# Fitting a minibinder to an oily helix and an acidic loop

How can one small protein hold both a hydrophobic helix and a neighbouring loop rich in negative charge? Oily side chains favor burial, while carboxylates need water or polar partners. That is the problem at this site on a transthyretin-like family protein from Rhabditomorpha.

Target sequence: MKTVCLLLGCVLVGVNAKMQNITVKGTTICNKKRLGGVTVELWEKDTLDPNDLLASVSTSSEGEFLVKGGQNEFGSIEPFIRVIHTCNVKKSKCKRVSEYEIPKSKINGVYNMTFVTLDIHSAVDSEKC

Starting minibinder, 72 residues with three helices: SNARYELARRVLSEKSLDELYQFGREFDQMFRLTLDAMRKNPPSARMTAKIMRKFAQVGKAYGEILEEKLNQ

Modelled complex:
């Protein structure tokens, strides 16, 4: 049974997985200016399974966003924000993808990021053309 | 994104044939108990798909490893 639980994550125990919600808000900033039309995605990552997209919004003309999503999951979810934008891209056809971890303490609560400064590279940041 | 399948292959490949048969019985028991629990308290469609995908990935690895051991 230990091997089965290792590989399946004790699926039977978690059939009644708890709903875990997260609300994330903030304002996207590029070079001290509010940046509108930025795509903000709320994701949940799993160690052994594909990541789940929970919600997606675009920032207002004033760069403001509020994204809320949730998932029934065994154990604690591992939420993060993926921001897809053009701040400081090398060419107009390119997009940058910046990812920001959400503290687990903010699950079932509100994570106010205040300002998300896109000109500063996050720990997970890439550019695709 | 086949991490569970890959882990299952690695873990099960180190098992003896006797250990693999025991794993098969325990896997079957867990699957049956999970299906019964889901009938009594149905999860969402998304959760159902996630649960079934986990069993499918492990089951595929098990069948492959068992067949490989039998052909040696």
């Amino acid at each position: 049974m230990k091997t089965v639980c290792l590989l399946l994550g004790c699926v039977l125990v978690g059939v009644n997985a708890k709903m875990q919600n997260i609300t994330v808000k903030g304002t996207t900033i590029c070079n001290k200016k509010r940046l509108g039309g930025v795509t903000v995605e709320l994701w949940e990552k799993d160690t052994l399974d594909p990541n789940d997209l929970l919600a997606s919004v675009s920032t207002s003309s004033e760069g403001e966003f509020l994204v809320k999503g949730g998932q029934n999951e065994f154990g604690s979810i591992e939420p993060f924000i993926r921001v897809i934008h053009t701040c400081n891209v090398k060419k107009s056809k390119c997009k940058r993808v910046s990812e920001y971890e959400i503290p687990k303490s903010k699950i079932n609560g509100v994570y106010n990021m205040t300002f998300v400064t896109l000109d500063i590279h996050s720990a997970v940041d890439s550019e695709k053309c | 994104s086949n991490a569970r399948y890959e882990l299952a292959r690695r873990v099960l490949s180190e098992k003896s044939l006797d250990e693999l048969y025991q794993f098969g019985r325990e896997f079957d028991q867990m699957f049956r108990l999970t299906l019964d629990a889901m009938r009594k308290n149905p999860p969402s469609a998304r959760m159902t798909a996630k649960i079934m995908r986990k069993f499918a990935q492990v089951g595929k690895a098990y069948g492959e490893i068992l067949e490989e051991k039998l052909n040696q």

All structures and binding effects here are computed predictions, not laboratory measurements. Each mutant is made from and compared with the parent, the best design so far. Swaps are always in the binder, and target residues are marked as such.

## 1. Gln29→Glu/Met30→Gln

In helix 2, Gln29 grazes target Met1, and Met30 rests against target Val4 and Leu12. If these swaps were the only difference from the parent, would binding remain the same?

Result: No, it is predicted to increase, and this mutant becomes the parent. Glu29 has no lasting contact, and Gln30 keeps target Val4 but loses Leu12. The contacts do not explain the gain.

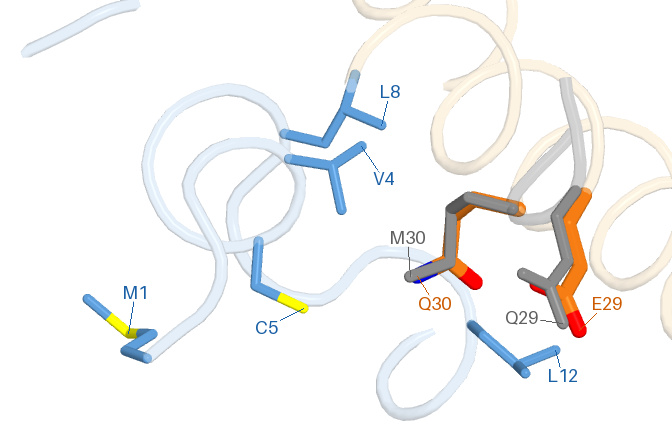
Gln29→Glu/Met30→Gln near target Met1, Val4 and Leu12, with old side chains gray, new ones orange and target residues blue. The close-ups each come from a single predicted structure, whose polar contacts are dashed; the text goes by what most predictions agree on, which may be fewer bonds.

## 2. Lys54→Arg

Lys54, in helix 3, forms a salt bridge with target Asp49. Which binds more strongly, this mutant or the parent?

Result: The mutant appears stronger in the prediction and becomes the parent. Arg54 bridges target Asp46 and Asp49, lies against target Leu8 and Phe74, and hydrogen-bonds to that leucine's backbone. Binder Lys50 also gains a salt bridge with target Glu44. Arginine's broad guanidinium group probably helps by linking the acidic loop to the helix.

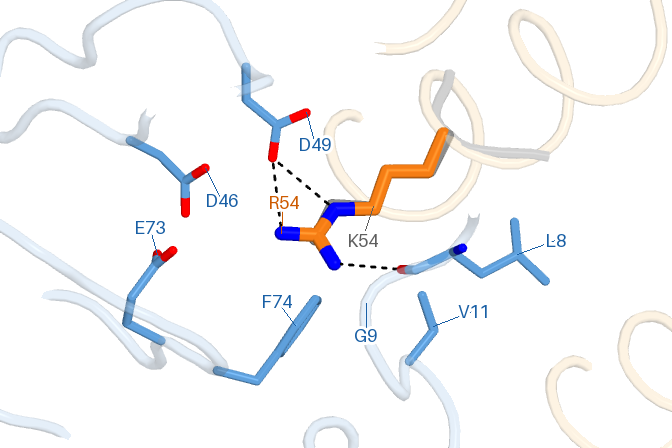
Lys54→Arg with target Leu8, Asp46, Asp49 and Phe74.

## 3. Glu6→Arg/Ala8→Val

In helix 1, Glu6 has no regular partner on the target, while Ala8 touches target Leu7. Is this pair positive, negative or null for affinity?

Result: Strongly negative, by prediction, so the parent stays. No reliable bound arrangement emerges, leaving no contacts to explain the loss.

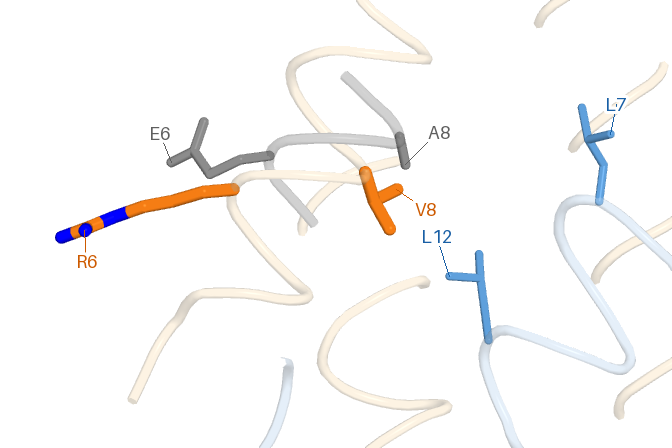
Glu6→Arg/Ala8→Val with target Leu7 and Leu12.

## 4. Ala3→Ser/Leu7→Trp/Arg54→Leu

Binder Ala3 and Leu7, in helix 1, both meet target Leu48, and the latter also meets target Leu7. Arg54 holds target Leu8, Asp46 and Asp49. Do these swaps leave the target bound more firmly?

Result: No, much less firmly in the model, and the parent is kept. The binder cannot be placed with confidence. Leucine cannot supply arginine's salt bridges, though the other swaps may contribute.

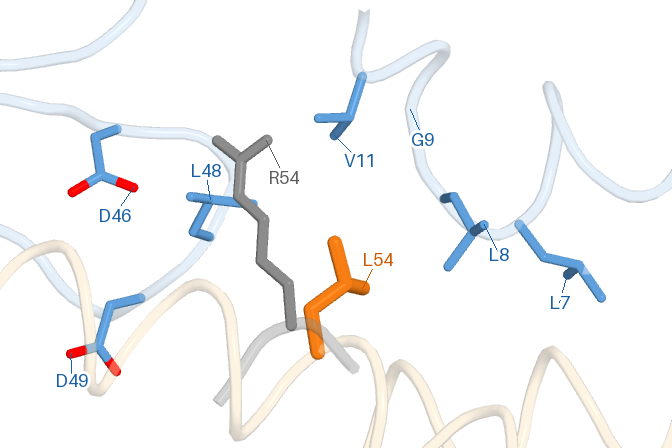
Arg54→Leu with target Leu8, Asp46 and Asp49.

## 5. Ala8→Val/Ala49→Lys

Ala8 sits against target Leu7, while Ala49, in helix 3, makes no lasting contact. With only these swaps, would binding remain the same?

Result: No, it is predicted to fall sharply, and the parent stands. The complex is too uncertain to show why, or to implicate either swap alone.

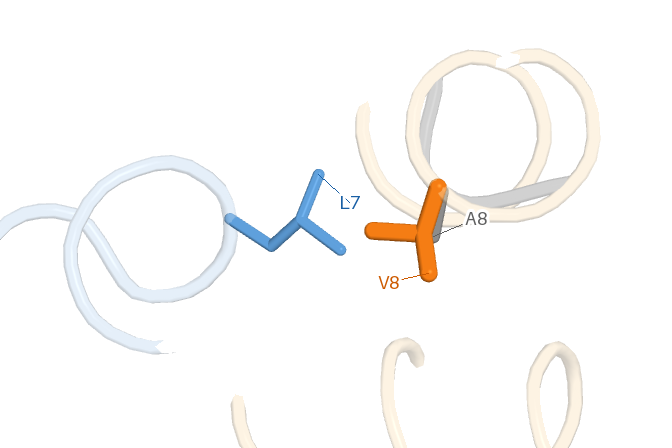
Ala8→Val with target Leu7, the mutant overlaid on the parent's pose.

## 6. Val11→Leu/Arg54→Gly

Val11, in helix 1, touches target Leu7, and Arg54 spans the target's helix and acidic loop. Which ranks as the stronger binder, mutant or parent?

Result: The parent, by a wide predicted margin, so it stays. Leu11 adds contact with target Thr3, but Gly54 only brushes target Leu8. Losing arginine's salt bridges and hydrogen bond is a likely cause, and glycine may also loosen helix 3.

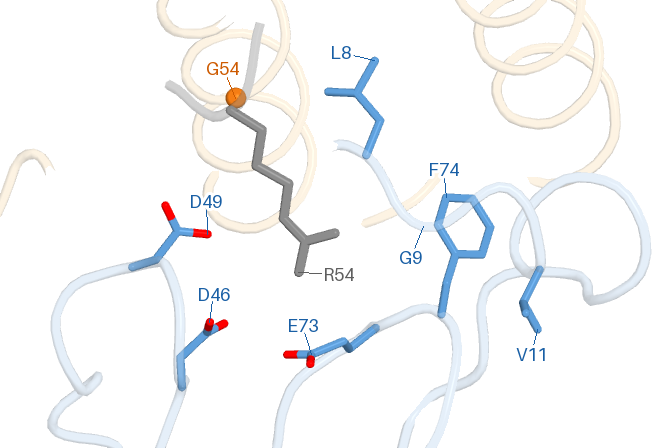
Arg54→Gly with target Leu8, Asp46, Asp49 and Phe74.

## 7. Leu33→Lys

Leu33, in helix 2, leans on target Leu12. Does this swap rate as positive, negative or null for affinity?

Result: Negative, the prediction suggests, and it is dropped. Lys33 finds no stable partner, and binder Met38 and Ile51 lose target Val15 and Val11, respectively. A charged side chain probably suits this oily stretch poorly.

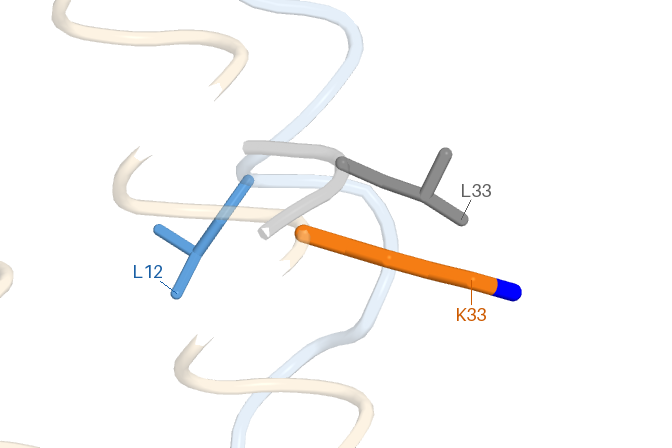
Leu33→Lys with target Leu12.

## 8. Phe23→Leu

Phe23, in helix 2, covers target Thr3, Val4 and Leu7. Does leucine here leave the target more firmly held?

Result: No, the modelled hold is far weaker, and Phe23 stays. No dependable pose is found. The smaller leucine may be unable to span the three residues that the flat ring covers.

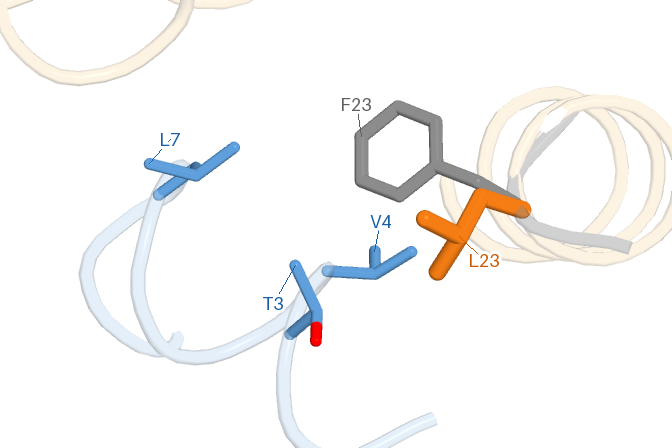
Phe23→Leu with target Thr3, Val4 and Leu7, the mutant overlaid on the parent's pose.

## 9. Phe23→Trp/Glu26→Asp/Lys50→Tyr

Phe23 and its helix 2 neighbour Glu26 both touch target Val4. Lys50, in helix 3, pairs with target Glu44, Asp52 and Glu73. Would binding remain the same after these swaps?

Result: No, it is expected to decrease greatly, and the parent remains. The binder's position is unresolved. Tyrosine removes a charge that serves three carboxylates, but the larger ring and shorter acid could also matter.

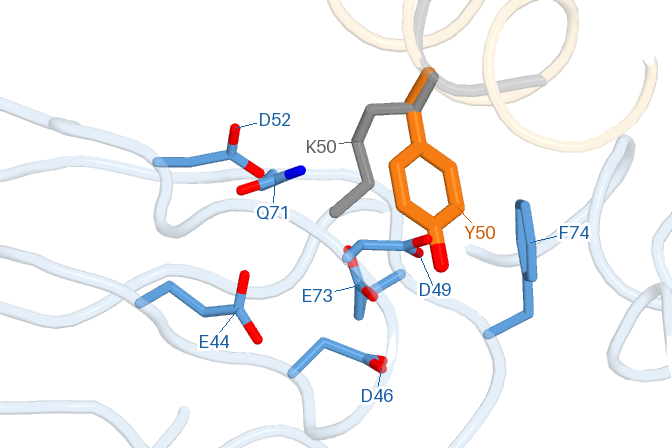
Lys50→Tyr with target Glu44, Asp52 and Glu73, the mutant overlaid on the parent's pose.

## 10. Glu6→Arg/Ala8→Val/Ala49→Lys

Of these three residues, only Ala8 has a steady contact, with target Leu7. Which binds more strongly, mutant or parent?

Result: The mutant is predicted to be far stronger and becomes the parent. Val8 still touches target Leu7, while Arg6 and Lys49 have no lasting target partners. Elsewhere, Gln30 gains target Cys5, and Met47 loses target Asn72 and Phe74. These contacts do not account for so large a gain. The same swaps fare badly as pairs in mutants 3 and 5, so their effects appear to depend on one another.

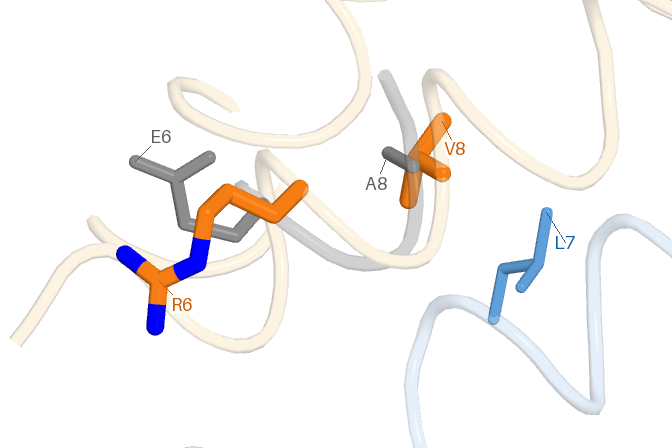
Glu6→Arg/Ala8→Val with target Leu7.

## 11. Phe23→Trp

In the new parent, Phe23 still covers target Thr3, Val4 and Leu7. Is tryptophan alone positive, negative or null for affinity?

Result: Heavily negative in the model, so it is not kept. Trp23 retains only target Val4, and both Gln30 and Arg54 lose target Leu8. Together with mutant 8, this suggests a close fit to phenylalanine's shape, which neither a smaller nor a larger hydrophobic group reproduces.

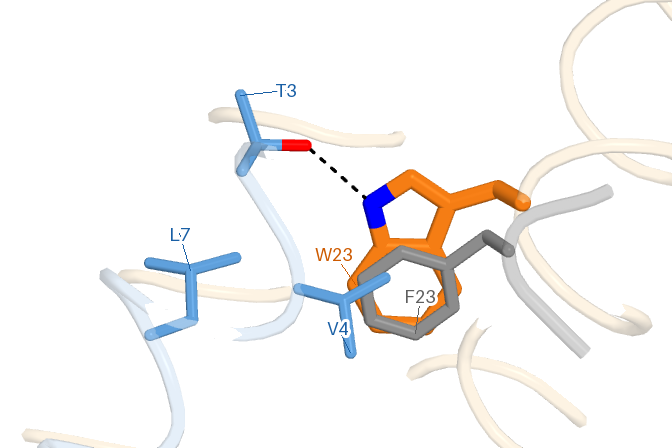
Phe23→Trp with target Thr3, Val4 and Leu7.

## 12. Phe23→Val/Glu26→Gln/Arg54→Asn

Phe23 covers the start of the target's helix, and Glu26 touches target Lys2 and Val4. Arg54 now bridges target Asp46, Asp49 and Glu73. Is the target bound more firmly after these swaps?

Result: No, far less firmly by prediction, and the parent stays. No convincing complex forms. Losing both the ring and the positive charge plausibly weakens both halves of the interface.

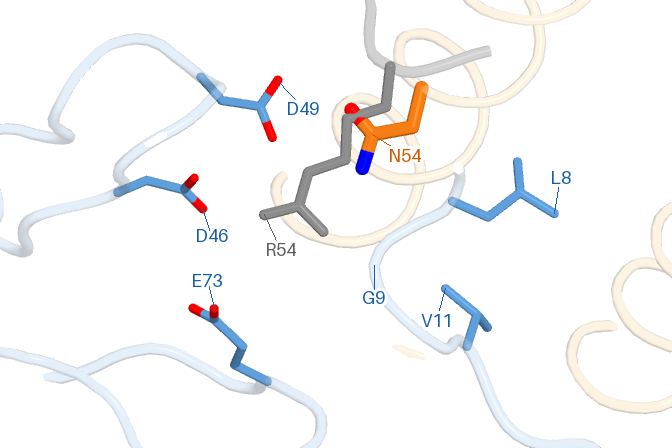
Arg54→Asn with target Leu8, Asp46, Asp49 and Glu73.

## 13. Ala3→Lys/Phe55→Tyr

Ala3 touches target Leu48, and Phe55, in helix 3, nestles against target Leu8 and Val11. If nothing else changed, would binding remain the same?

Result: No, computed binding drops steeply, and the pair is discarded. Lys3 keeps target Leu48, but Tyr55 makes no consistent contact. Its hydroxyl may be costly to bury against oily residues, although this mutant does not isolate that effect.

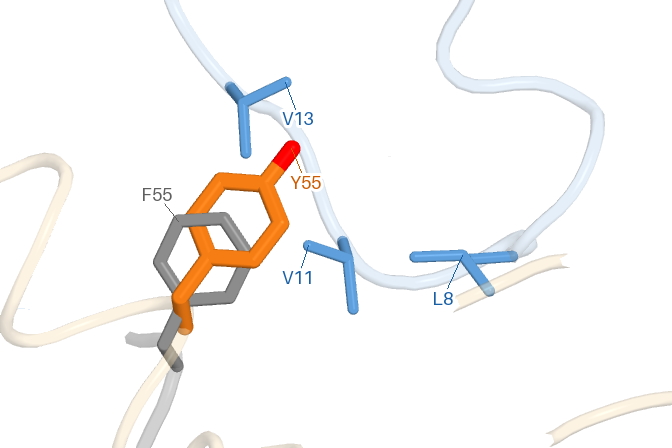
Phe55→Tyr with target Leu8, Val11 and Val13.

## 14. Arg54→Tyr/Gln57→Arg

Arg54 engages three target carboxylates, while Gln57, a turn along helix 3, just reaches target Asp49. How does this mutant rank against the parent?

Result: The parent binds much more strongly in the prediction and is retained. The mutant has no trustworthy pose. A positive charge at 57 apparently cannot stand in for the one at 54, at least with tyrosine there.

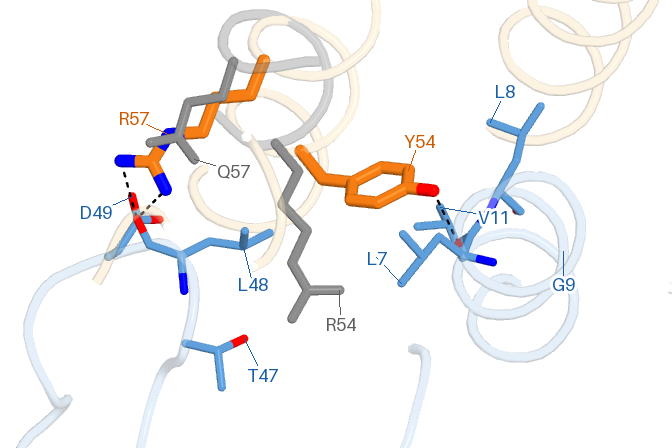
Arg54→Tyr/Gln57→Arg with target Leu8, Leu48 and Asp49.

## 15. Arg46→Lys

Arg46, in helix 3, forms a salt bridge with target Asp52 and hydrogen-bonds to target Gln71 and the backbone of target Gly70. Is this swap positive, negative or null for affinity?

Result: Strongly negative, as modelled, so Arg46 stays. Lys46 trades that network for a hydrogen bond to the backbone of target Leu53. Since the charge is unchanged, arginine's reach and multiple hydrogen-bond donors probably make the difference.

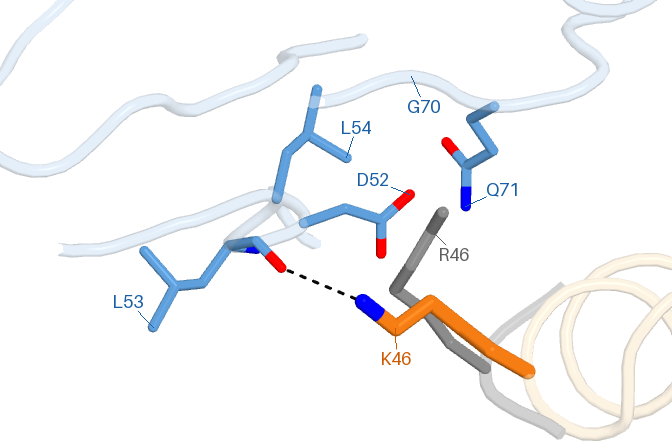
Arg46→Lys with target Asp52, Leu53, Gly70 and Gln71.

## 16. Leu33→Val/Thr34→Trp/Arg54→Glu

Leu33 contacts target Leu12, adjacent Thr34 skims target Val11, Leu12 and Val15, and Arg54 faces the acidic loop. Does this mutant hold the target more firmly?

Result: No, its predicted grip is much weaker, and the parent stands. No clear binding mode appears. The target's carboxylates would likely repel Glu54, and the helix 2 swaps may disturb packing too.

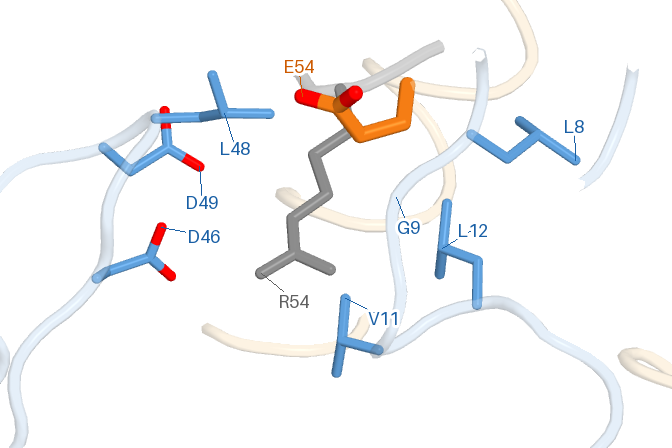
Arg54→Glu with target Leu8, Asp46 and Asp49.

## 17. Glu26→His/Arg53→Thr/Arg54→Met

Glu26 touches target Lys2 and Val4. In helix 3, Arg53 rests on target Pro50, beside the salt bridges of Arg54. Would binding remain the same with these swaps?

Result: No, a large decrease is predicted, and the parent is kept. The placement is uncertain. Methionine is long but uncharged, so lost salt bridges are a plausible cause, though the three effects cannot be separated.

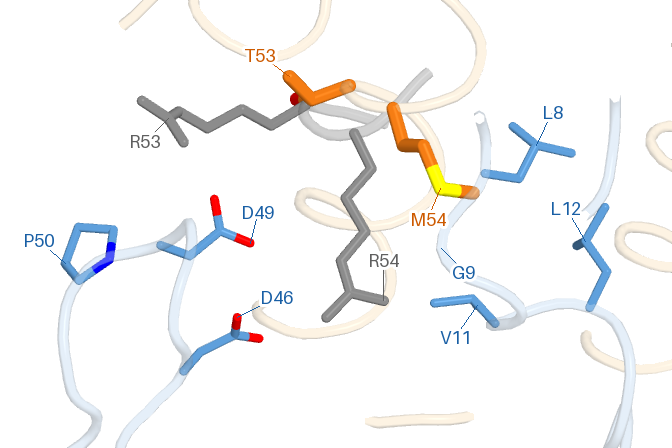
Arg53→Thr/Arg54→Met with target Leu8, Asp46, Asp49 and Pro50.

## Which design comes out best?

Mutant 10 does, with far better predicted binding than the start. It carries Glu6→Arg/Ala8→Val/Gln29→Glu/Met30→Gln/Ala49→Lys/Lys54→Arg, and its interface is modelled with confidence.

Final sequence: SNARYRLVRRVLSEKSLDELYQFGREFDEQFRLTLDAMRKNPPSARMTKKIMRRFAQVGKAYGEILEEKLNQ

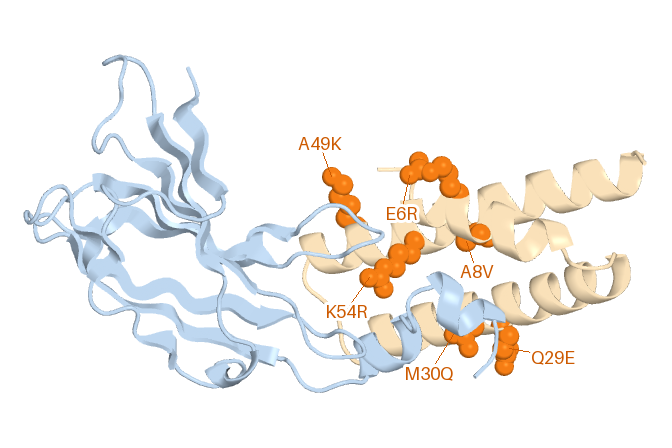
The whole final complex, with the target pale blue, the binder pale orange and side chains that differ from the start as orange spheres.

## What does this target want from a binder?

Along the target's helix, the predictions favor well-fitted hydrophobic side chains. The clearest cases are Phe23 over target Thr3, Val4 and Leu7, and Leu33 against target Leu12. Phe55 on target Leu8 and Val11 probably belongs with them, while helix 1 adds nonpolar contacts with target Leu7 and Leu48.

At the acidic patch, they favor positive side chains on helix 3 that reach several partners. Arginine outperforms lysine at both 46 and 54, and Lys50 sits among target Glu44, Asp46, Asp52 and Glu73.

They disfavor resizing Phe23 or putting lysine at 33. Every mutant that replaces Arg54 also fares much worse, although each carries other swaps. Finally, they favor Arg6, Val8 and Lys49 as a set, a reminder that swaps which lose in pairs can still gain in a fuller combination.